# Reshaping a nanobody against a Bacteroidota ABC transporter ATPase

The surface this nanobody covers is a patchwork of short helices, strands and loops, with aromatic side chains scattered among glutamines and acidic residues. It belongs to a Bacteroidota protein annotated as an ABC transporter ATPase, and the sequence shown may be just one domain. All the structures and shifts in binding here come from computation, not experiment.

The target: MYVAFENISPSARVWVYQTERLLSSDETAFVGQYLQQQIEQWAAHGAPLLGAFQIIQNRFIIVAADEQQNAASGCSIDASGRWFKELGQHLNISFFDRSIAYFKGDTIETVEMLKIRGLVTSGEITPETPIVNTLVATVAEFQEKWTLPAGESWMARYFKQLV

The starting nanobody: QVQLVETGGGLVQAGGSLRLSCAASGRPIFVFTTAWFRQAPGTEREFVALIDVDGNIKYADSVKGRFVISRDNDKNMAYLQMNSLKSEDTAIYYCGATNFIFTSGSAPAKDIAYWGQGTQVTVSS

Folding the sequences together gives this model.
């Protein structure tokens, strides 16, 4: 059952999907319409599951499920993964990109894990550089920690070597 | 930790203009949805305008065509240009920030994560 994101519990579980390229405006609208239809029919153990989503910066899709109404199951999580496989085939894009996203100025750039140190060394990533935290697991975490300064995140270890 | 500080409030005659400013510190303003709310005496805080991380802008119906929200990422500032002011616009104006995207025409105050202290706008008739 689809609800607006502001109507889902802060304790609701979230999953983050990341595209390998920016979605166009038309692609973003298509993804939103498709997800609303899928979430409307979303159920766990034969009972409706409350669900919501947000699409941010034409690249990140946050899917939320309210486990307090119906426990999200492996089947429910597999269902959302299948939605993004189907979307990916239709749009010719992966929704399972694992690159690290950071802000270069006010635009988002991505980098593979193995190349992060080069960007720290060059000064492109500093402790103050905002990064996108795709590891948020609840709506409350998303609200508070969607972006973090790199120095206040899991990336903090890259800056201790400079001291 | 995010701090928001509003400035630019004051006394203005009806039909006049003011520009409110919201200075952000701790984090860049461009990582948030930035919103303006206002509260008149004896009322609840009401939505005025927002600009999200994707640049989408929404206005309350009562201010459409008169108010313009903007931001300056280099200065870490958001602005509310208020034109054709009416006595009904008299309120304390608050700057707020959140990670949420709102697809409806407004944002609930409960979904704002960070608030400024507010600035008084008084419109005399």
């Amino acid at each position: 059952m689809y609800v607006a994101f502001e109507n889902i519990s802060p304790s609701a579980r979230v999953w983050v999907y990341q595209t390998e390229r920016l979605l166009s405006s038309d692609e973003t609208a298509f993804v939103g319409q498709y997800l609303q239809q899928q979430i409307e029919q979303w159920a766990a153990h034969g009972a409706p599951l409350l669900g919501a989503f947000q699409i941010i910066q034409n690249r990140f899709i946050i899917v939320a499920a309210d486990e307090q109404q119906n426990a999200a199951s492996g089947c429910s999580i597999d269902a959302s993964g299948r939605w993004f496989k189907e979307l990916g085939q239709h749009l010719n894009i992966s929704f399972f990109d694992r690159s690290i996203a950071y802000f270069k100025g006010d635009t988002i750039e991505t980098v593979e894990m193995l190349k992060i140190r080069g960007l720290v060394t060059s000064g492109e990533i500093t402790p103050e550089t905002p990064i996108v935290n795709t590891l948020v697991a609840t709506v409350a975490e998303f609200q508070e920690k969607w972006t973090l300064p790199a120095g206040e995140s899991w990336m903090a270890r890259y800056f201790k070597q400079l001291v | 930790q995010v701090q928001l500080v509003e400035t630019g409030g004051g006394l203005v005659q009806a039909g006049g203009s003011l520009r409110l400013s919201c200075a952000a510190s701790g984090r860049p303003i461009f990582v948030f949805t930035t919103a303006w709310f206002r509260q008149a005496p004896g009322t609840e805080r009401e939505f005025v305008a927002l600009i999200d991380v994707d640049g989408n802008i929404k206005y309350a119906d009562s201010v459409k065509g008169r108010f313009v929200i903007s931001r300056d990422n280099d200065k870490n500032m958001a602005y509310l240009q208020m034109n054709s002011l009416k006595s009904e616009d008299t309120a304390i104006y608050y700057c707020g920030a959140t990670n949420f995207i709102f697809t409806s025409g407004s944002a609930p105050a409960k979904d704002i994560a960070y608030w400024g202290q507010g600035t008084q706008v008084t419109v005399s008739s």

Numbering runs sequentially along each chain, without an antibody scheme. The binder's CDR1 lies against the target's Phe103 and Pro130, CDR2 meets Gln57, and CDR3 reaches Phe5, Glu6 and the helix bearing Phe142 and Gln143. Every change is to the binder, and each mutant is built on and compared with the current lead, initially the starting design.

## 1. What do threonine 103 to serine and aspartate 111 to asparagine do?

The binder's Thr103 has no steady contact, while Asp111 rests against the target's Glu6 and hydrogen-bonds through its backbone to Gln143. The mutant ranks far better and becomes the current lead. Asn111 keeps both contacts, Ser103 makes none, and the binder's Phe100 and Phe102 settle against Glu6. Removing a negative charge beside that glutamate is the likely reason, though neither change is tested alone.

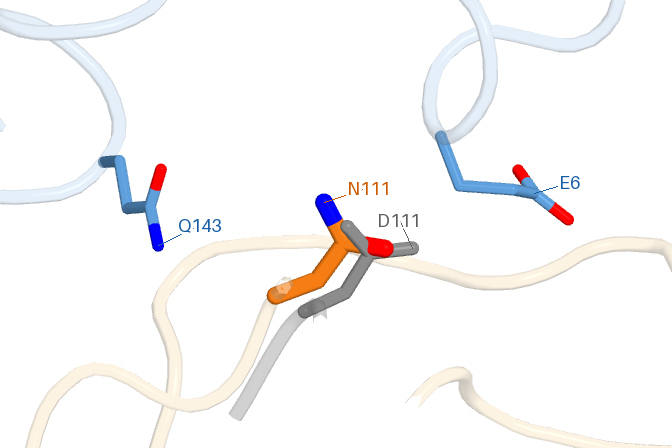
Aspartate 111 to asparagine by the target's Glu6 and Gln143, with the old side chain gray, the new orange and target residues blue. These views use one predicted model apiece and draw its polar contacts as dashes; the text counts only contacts that most of the models share.

## 2. How about arginine 27 to lysine with isoleucine 101 to valine?

Arg27 hydrogen-bonds to the target's Thr147 backbone and leans on Pro149. Ile101 touches the target's Ile56, and its backbone bonds to Gln54. The pair is predicted to be harmless, without displacing the current lead. Lys27 loses Pro149, but both hydrogen bonds survive, which probably explains the tolerance.

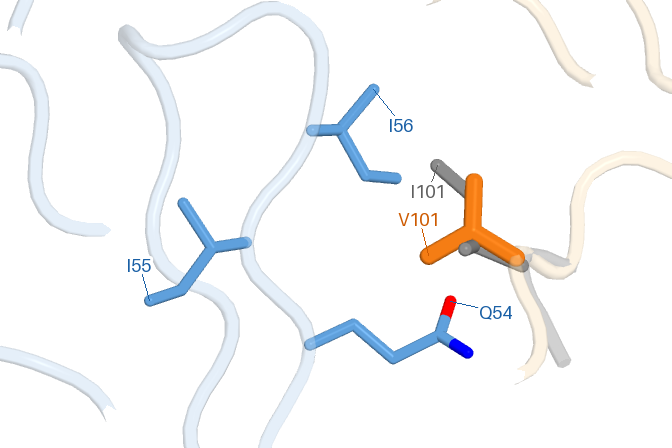
Isoleucine 101 to valine beside the target's Gln54, Ile55 and Ile56.

## 3. What follows from asparagine 99 to leucine and lysine 110 to asparagine?

Asn99 hydrogen-bonds to the target's backbone at Phe142 and Gln143 and nestles against Phe142 and Trp146. Lys110 only grazes the target. These changes are predicted to destabilize the complex severely. Leu99 still packs and bonds through its own backbone, while Asn110 makes no steady contact. The likely cost is the asparagine amide at 99, whose hydrogen bonds a leucine side chain cannot supply.

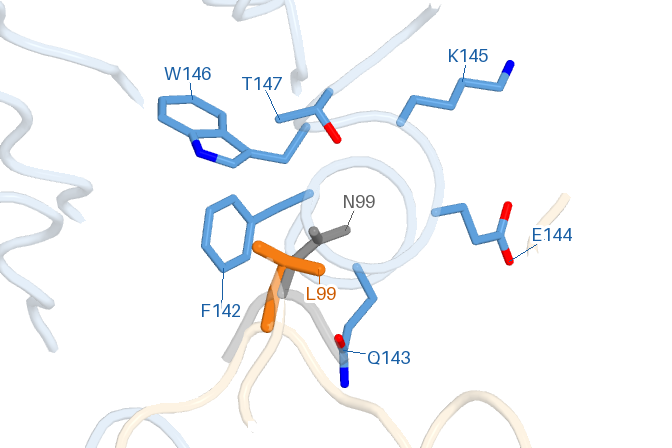
Asparagine 99 to leucine against target residues Phe142 through Thr147.

## 4. Where do phenylalanine 30 to methionine and valine 31 to isoleucine lead?

Phe30 covers the target's Phe103, Gly105 and Asp106, and Val31 touches Phe103, Pro130 and Thr147. This mutant ranks worse. Met30 loses Gly105, Ile31 loses Thr147, and the binder's framework Asn73 stops bonding to Asp106. A flexible chain may cover this patch less well than a ring, but either change could be responsible.

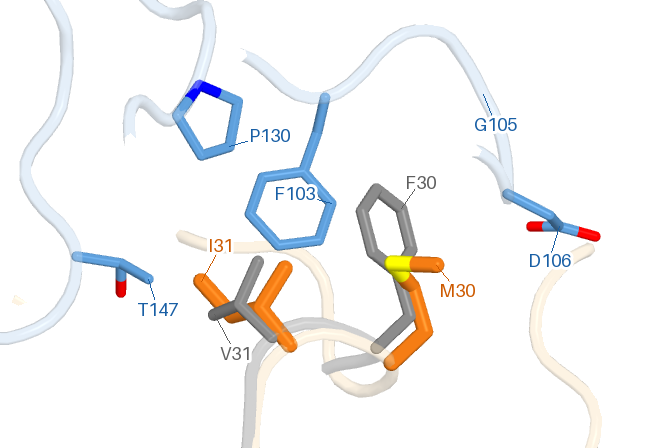
Phenylalanine 30 to methionine and valine 31 to isoleucine around the target's Phe103 and Pro130.

## 5. What about arginine 27 to serine with phenylalanine 100 to leucine?

Arg27 holds the target's Thr147 backbone, and Phe100 sits among Phe5, Glu6, Phe142 and Gln143. The combination is predicted to be very harmful. Ser27 drops the hydrogen bond, and Leu100 loses Glu6. Short reach at 27 and a missing ring between two target phenylalanines may both contribute.

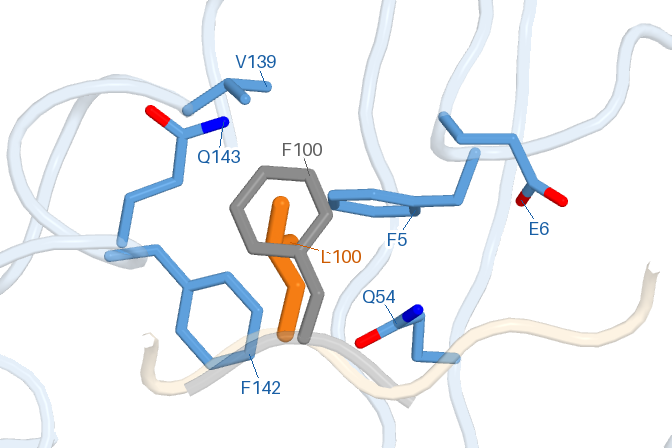
Phenylalanine 100 to leucine near the target's Phe5, Glu6, Phe142 and Gln143.

## 6. What does isoleucine 101 to valine do alone?

Ile101 lies on the target's Ile56 with its backbone bonded to Gln54. The mutant ranks about level, so the current lead stays. Val101 preserves both contacts, suggesting that isoleucine's extra carbon adds little.

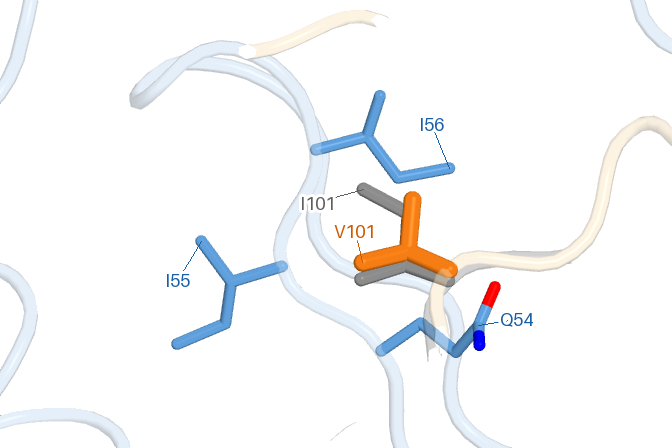
Isoleucine 101 to valine with the target's Gln54, Ile55 and Ile56.

## 7. And arginine 27 to proline with isoleucine 101 to valine?

Again Arg27 starts on the target's Thr147 and Pro149, and Ile101 on Gln54 and Ile56. This pairing ranks far worse. Pro27 has no steady contact, and Val101 slips off Ile56. Since the valine alone is tolerated, proline is the probable cause: it cannot donate a hydrogen bond and may distort CDR1.

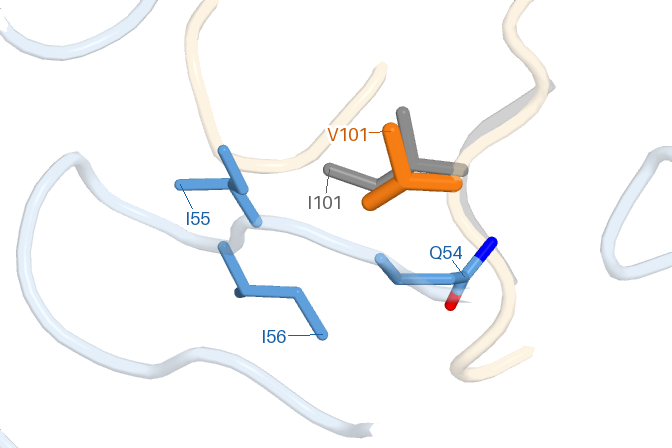
Isoleucine 101 to valine alongside target residues Gln54 through Ile56.

## 8. How do valine 53 to leucine and aspartate 54 to leucine fare?

Both CDR2 residues press against the target's Gln57, and Asp54 hydrogen-bonds to its backbone. The two leucines are predicted to destabilize the complex greatly. Leu53 shifts to the target's Ile56, while Leu54 hardly reaches Gln57. Hydrophobic bulk seems a poor substitute for the polar contact.

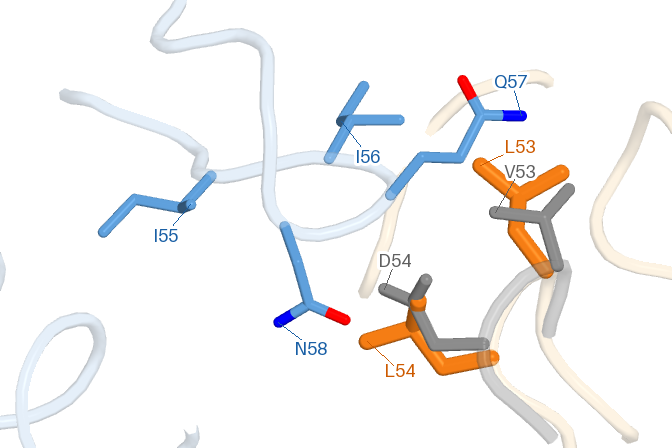
Valine 53 to leucine and aspartate 54 to leucine by the target's Ile56 and Gln57.

## 9. What happens with phenylalanine 30 to histidine?

Phe30 spans the target's Phe103, Gly105 and Asp106. Histidine is predicted to be harmful. It keeps Phe103 and gains a hydrogen bond to the Gly105 backbone, but no longer packs against Gly105 or Asp106. The bond apparently cannot compensate for a smaller, more polar ring.

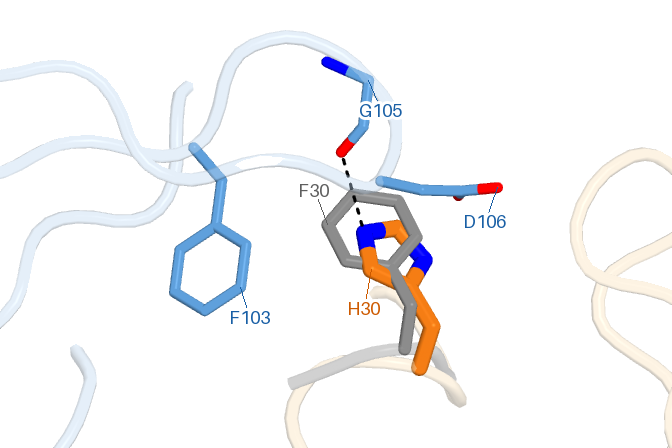
Phenylalanine 30 to histidine near the target's Phe103, Gly105 and Asp106.

## 10. What comes of serine 104 to glutamate and tyrosine 114 to phenylalanine?

Ser104 just brushes the target's Glu6, as Tyr114 does Glu144. The mutant ranks worse. Phe114 now packs against Glu144, and Glu104 touches the target's Ala4 and bonds through its backbone to Glu6. However, Glu104 also brings negative charge close to Glu6, and repulsion may outweigh the gains.

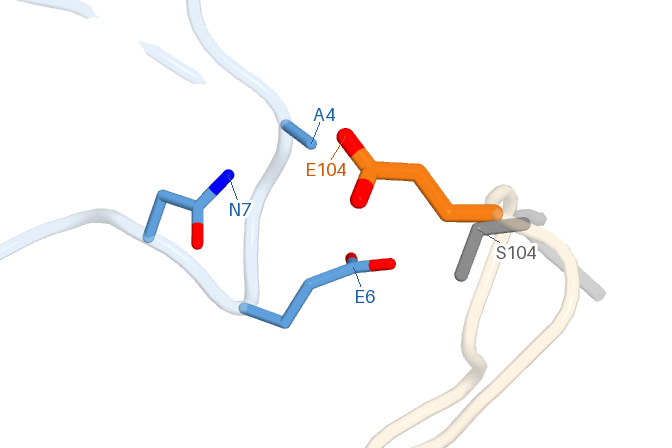
Serine 104 to glutamate beside the target's Ala4, Glu6 and Asn7.

## 11. How about aspartate 54 to serine with phenylalanine 102 to aspartate?

Asp54 bonds to the target's Gln57 backbone, and Phe102 rests on Glu6. Together the changes are predicted to be very harmful. Ser54 loses the bond, Asp102 puts a like charge beside Glu6, and the binder's Ile101 leaves Ile56. Both substitutions offer plausible explanations, and this mutant cannot separate them.

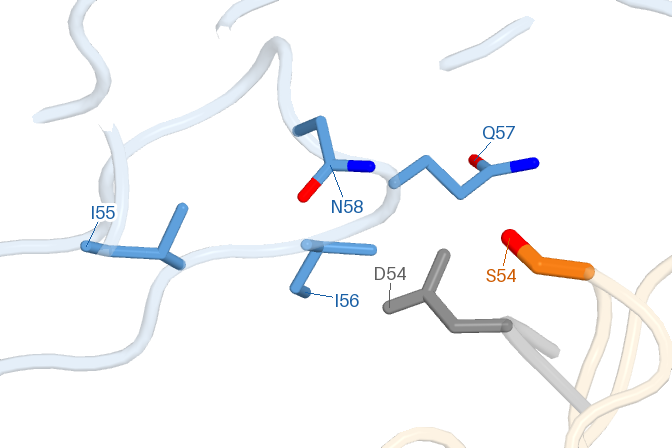
Aspartate 54 to serine near the target's Ile56, Gln57 and Asn58.

## 12. What do arginine 27 to methionine and phenylalanine 30 to serine do?

Arg27 reaches the target's Thr147 and Pro149, while Phe30 covers Phe103 and the adjoining loop. The pair is predicted to destabilize the complex. Met27 trades the hydrogen bond for packing along Pro130 and Thr147 through Pro149, but Ser30 scarcely touches Asp106. That extra packing probably fails to replace the bond and ring.

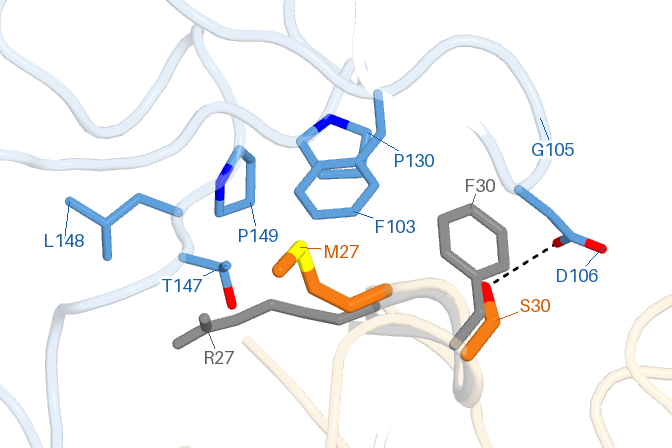
Arginine 27 to methionine and phenylalanine 30 to serine near the target's Phe103, Pro130 and Thr147.

## 13. Where do aspartate 54 to threonine and proline 108 to threonine lead?

Asp54 holds the target's Gln57, whereas Pro108 has no steady contact. This mutant ranks worse. Neither threonine engages the target, and the binder's Val53 also leaves Gln57. Every mutant replacing Asp54 has lost its hydrogen bond and ranked lower, implicating that bond, although each carries a second change.

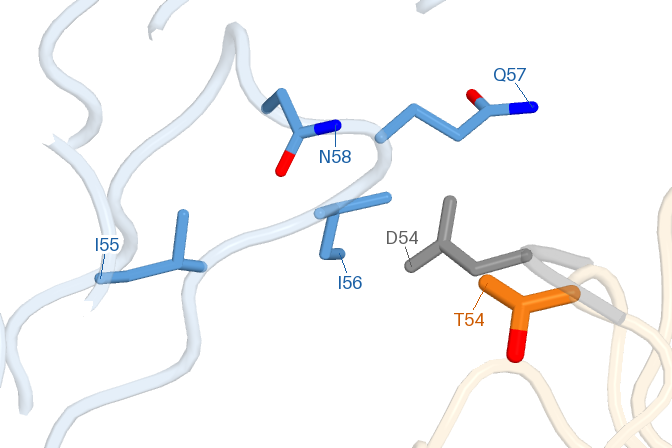
Aspartate 54 to threonine by target residues Ile55 through Asn58.

## 14. What happens with asparagine 111 to valine?

Asn111 lies against the target's Glu6, its backbone bonded to Gln143. Valine is predicted to stabilize the complex, making this the current lead. The contacts are unchanged and so do not explain the gain. Perhaps a small nonpolar side chain is easier to shield from water here than an amide or acid.

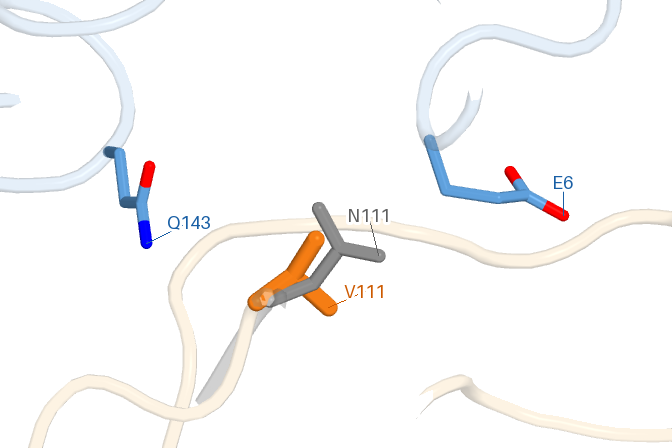
Asparagine 111 to valine beside the target's Glu6 and Gln143.

## 15. What does phenylalanine 30 to tyrosine do?

Phe30 packs across the target's Phe103, Gly105 and Asp106. Tyrosine is predicted to be harmless, and the current lead stands. It retains that packing and adds a hydrogen bond to the Gly105 backbone, which may only repay the cost of taking its hydroxyl out of water.

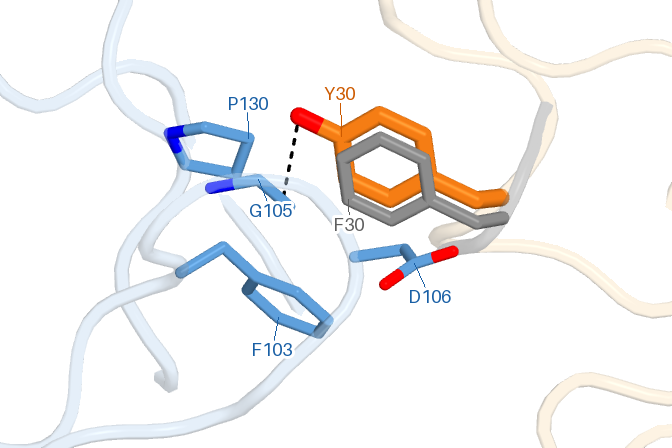
Phenylalanine 30 to tyrosine near the target's Phe103, Gly105, Asp106 and Pro130.

## 16. And phenylalanine 30 to tyrosine with valine 31 to leucine?

Phe30 and Val31 share the target's Phe103, with Val31 also touching Pro130 and Thr147. The combination is predicted to be helpful and becomes the current lead. Tyr30 again bonds to Gly105, Leu31 keeps valine's partners, and the binder's Arg27 gains another bond to Thr147. As tyrosine alone is neutral, leucine probably makes the difference by filling the space more fully.

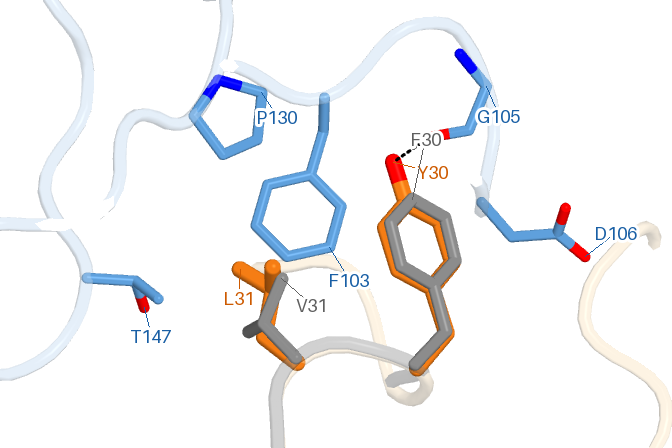
Phenylalanine 30 to tyrosine and valine 31 to leucine around the target's Phe103, Gly105 and Pro130.

## 17. How does leucine 31 to threonine fare?

Leu31 sits against the target's Phe103, Pro130 and Thr147. The mutant ranks worse. Thr31 touches the same residues, so the likely difference is the quality of the fit: a shorter, polar side chain on a largely hydrophobic patch.

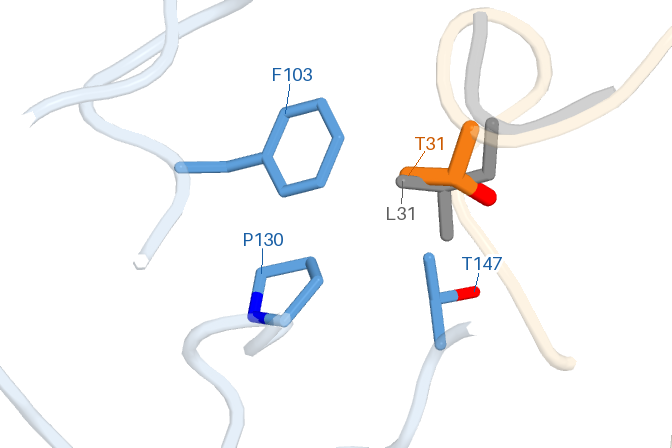
Leucine 31 to threonine among the target's Phe103, Pro130 and Thr147.

## 18. What comes of proline 108 to glutamine?

In the current lead, Pro108 touches the target's Glu6. Glutamine ranks about the same and is not kept. It retains Glu6 and hydrogen-bonds to Asn7, a bond that may be worth little where water can compete.

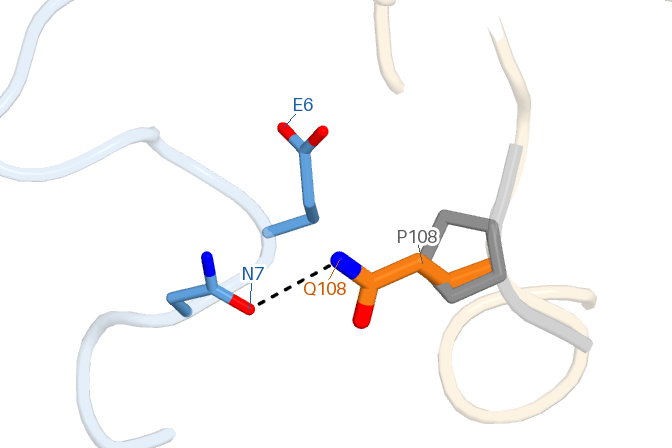
Proline 108 to glutamine beside the target's Glu6 and Asn7.

## What this target wants

The best design is mutant 16, which carries Tyr30, Leu31, Ser103 and Val111. It ranks far better than the start, and its interface is predicted with confidence.

Its sequence: QVQLVETGGGLVQAGGSLRLSCAASGRPIYLFTTAWFRQAPGTEREFVALIDVDGNIKYADSVKGRFVISRDNDKNMAYLQMNSLKSEDTAIYYCGATNFIFSSGSAPAKVIAYWGQGTQVTVSS

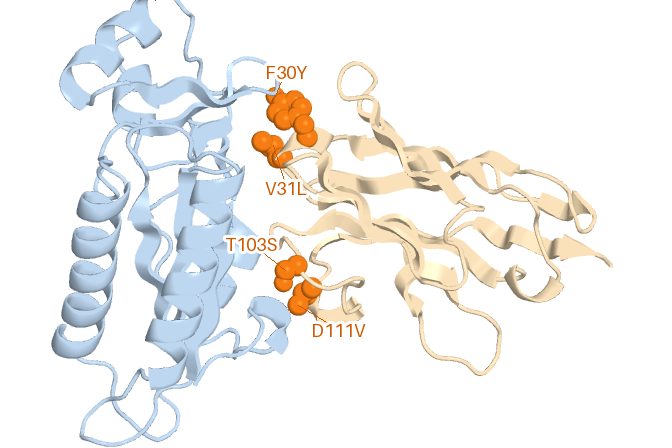
The final complex, with the target pale blue, the binder pale orange and side chains that differ from the start as orange spheres.

In CDR1, the predictions favor phenylalanine or tyrosine at 30 and leucine at 31, covering the target's Phe103 and Pro130. Position 27 suits a long hydrogen-bond donor, arginine or lysine, that can reach Thr147.

In CDR3, they favor Phe100 against the target's Phe5 and Phe142, isoleucine or valine at 101, and a small uncharged residue at 111, with valine the best of those tried. The binder's Asp54 and Asn99 appear worth keeping for their bonds to the target's backbone, though that evidence, like the case for Phe100, comes from paired changes.

The predictions argue against acidic side chains near the target's Glu6, proline at 27, and smaller or more flexible residues at 30. They also give little reward for an added hydrogen bond alone, especially one gained at the expense of packing.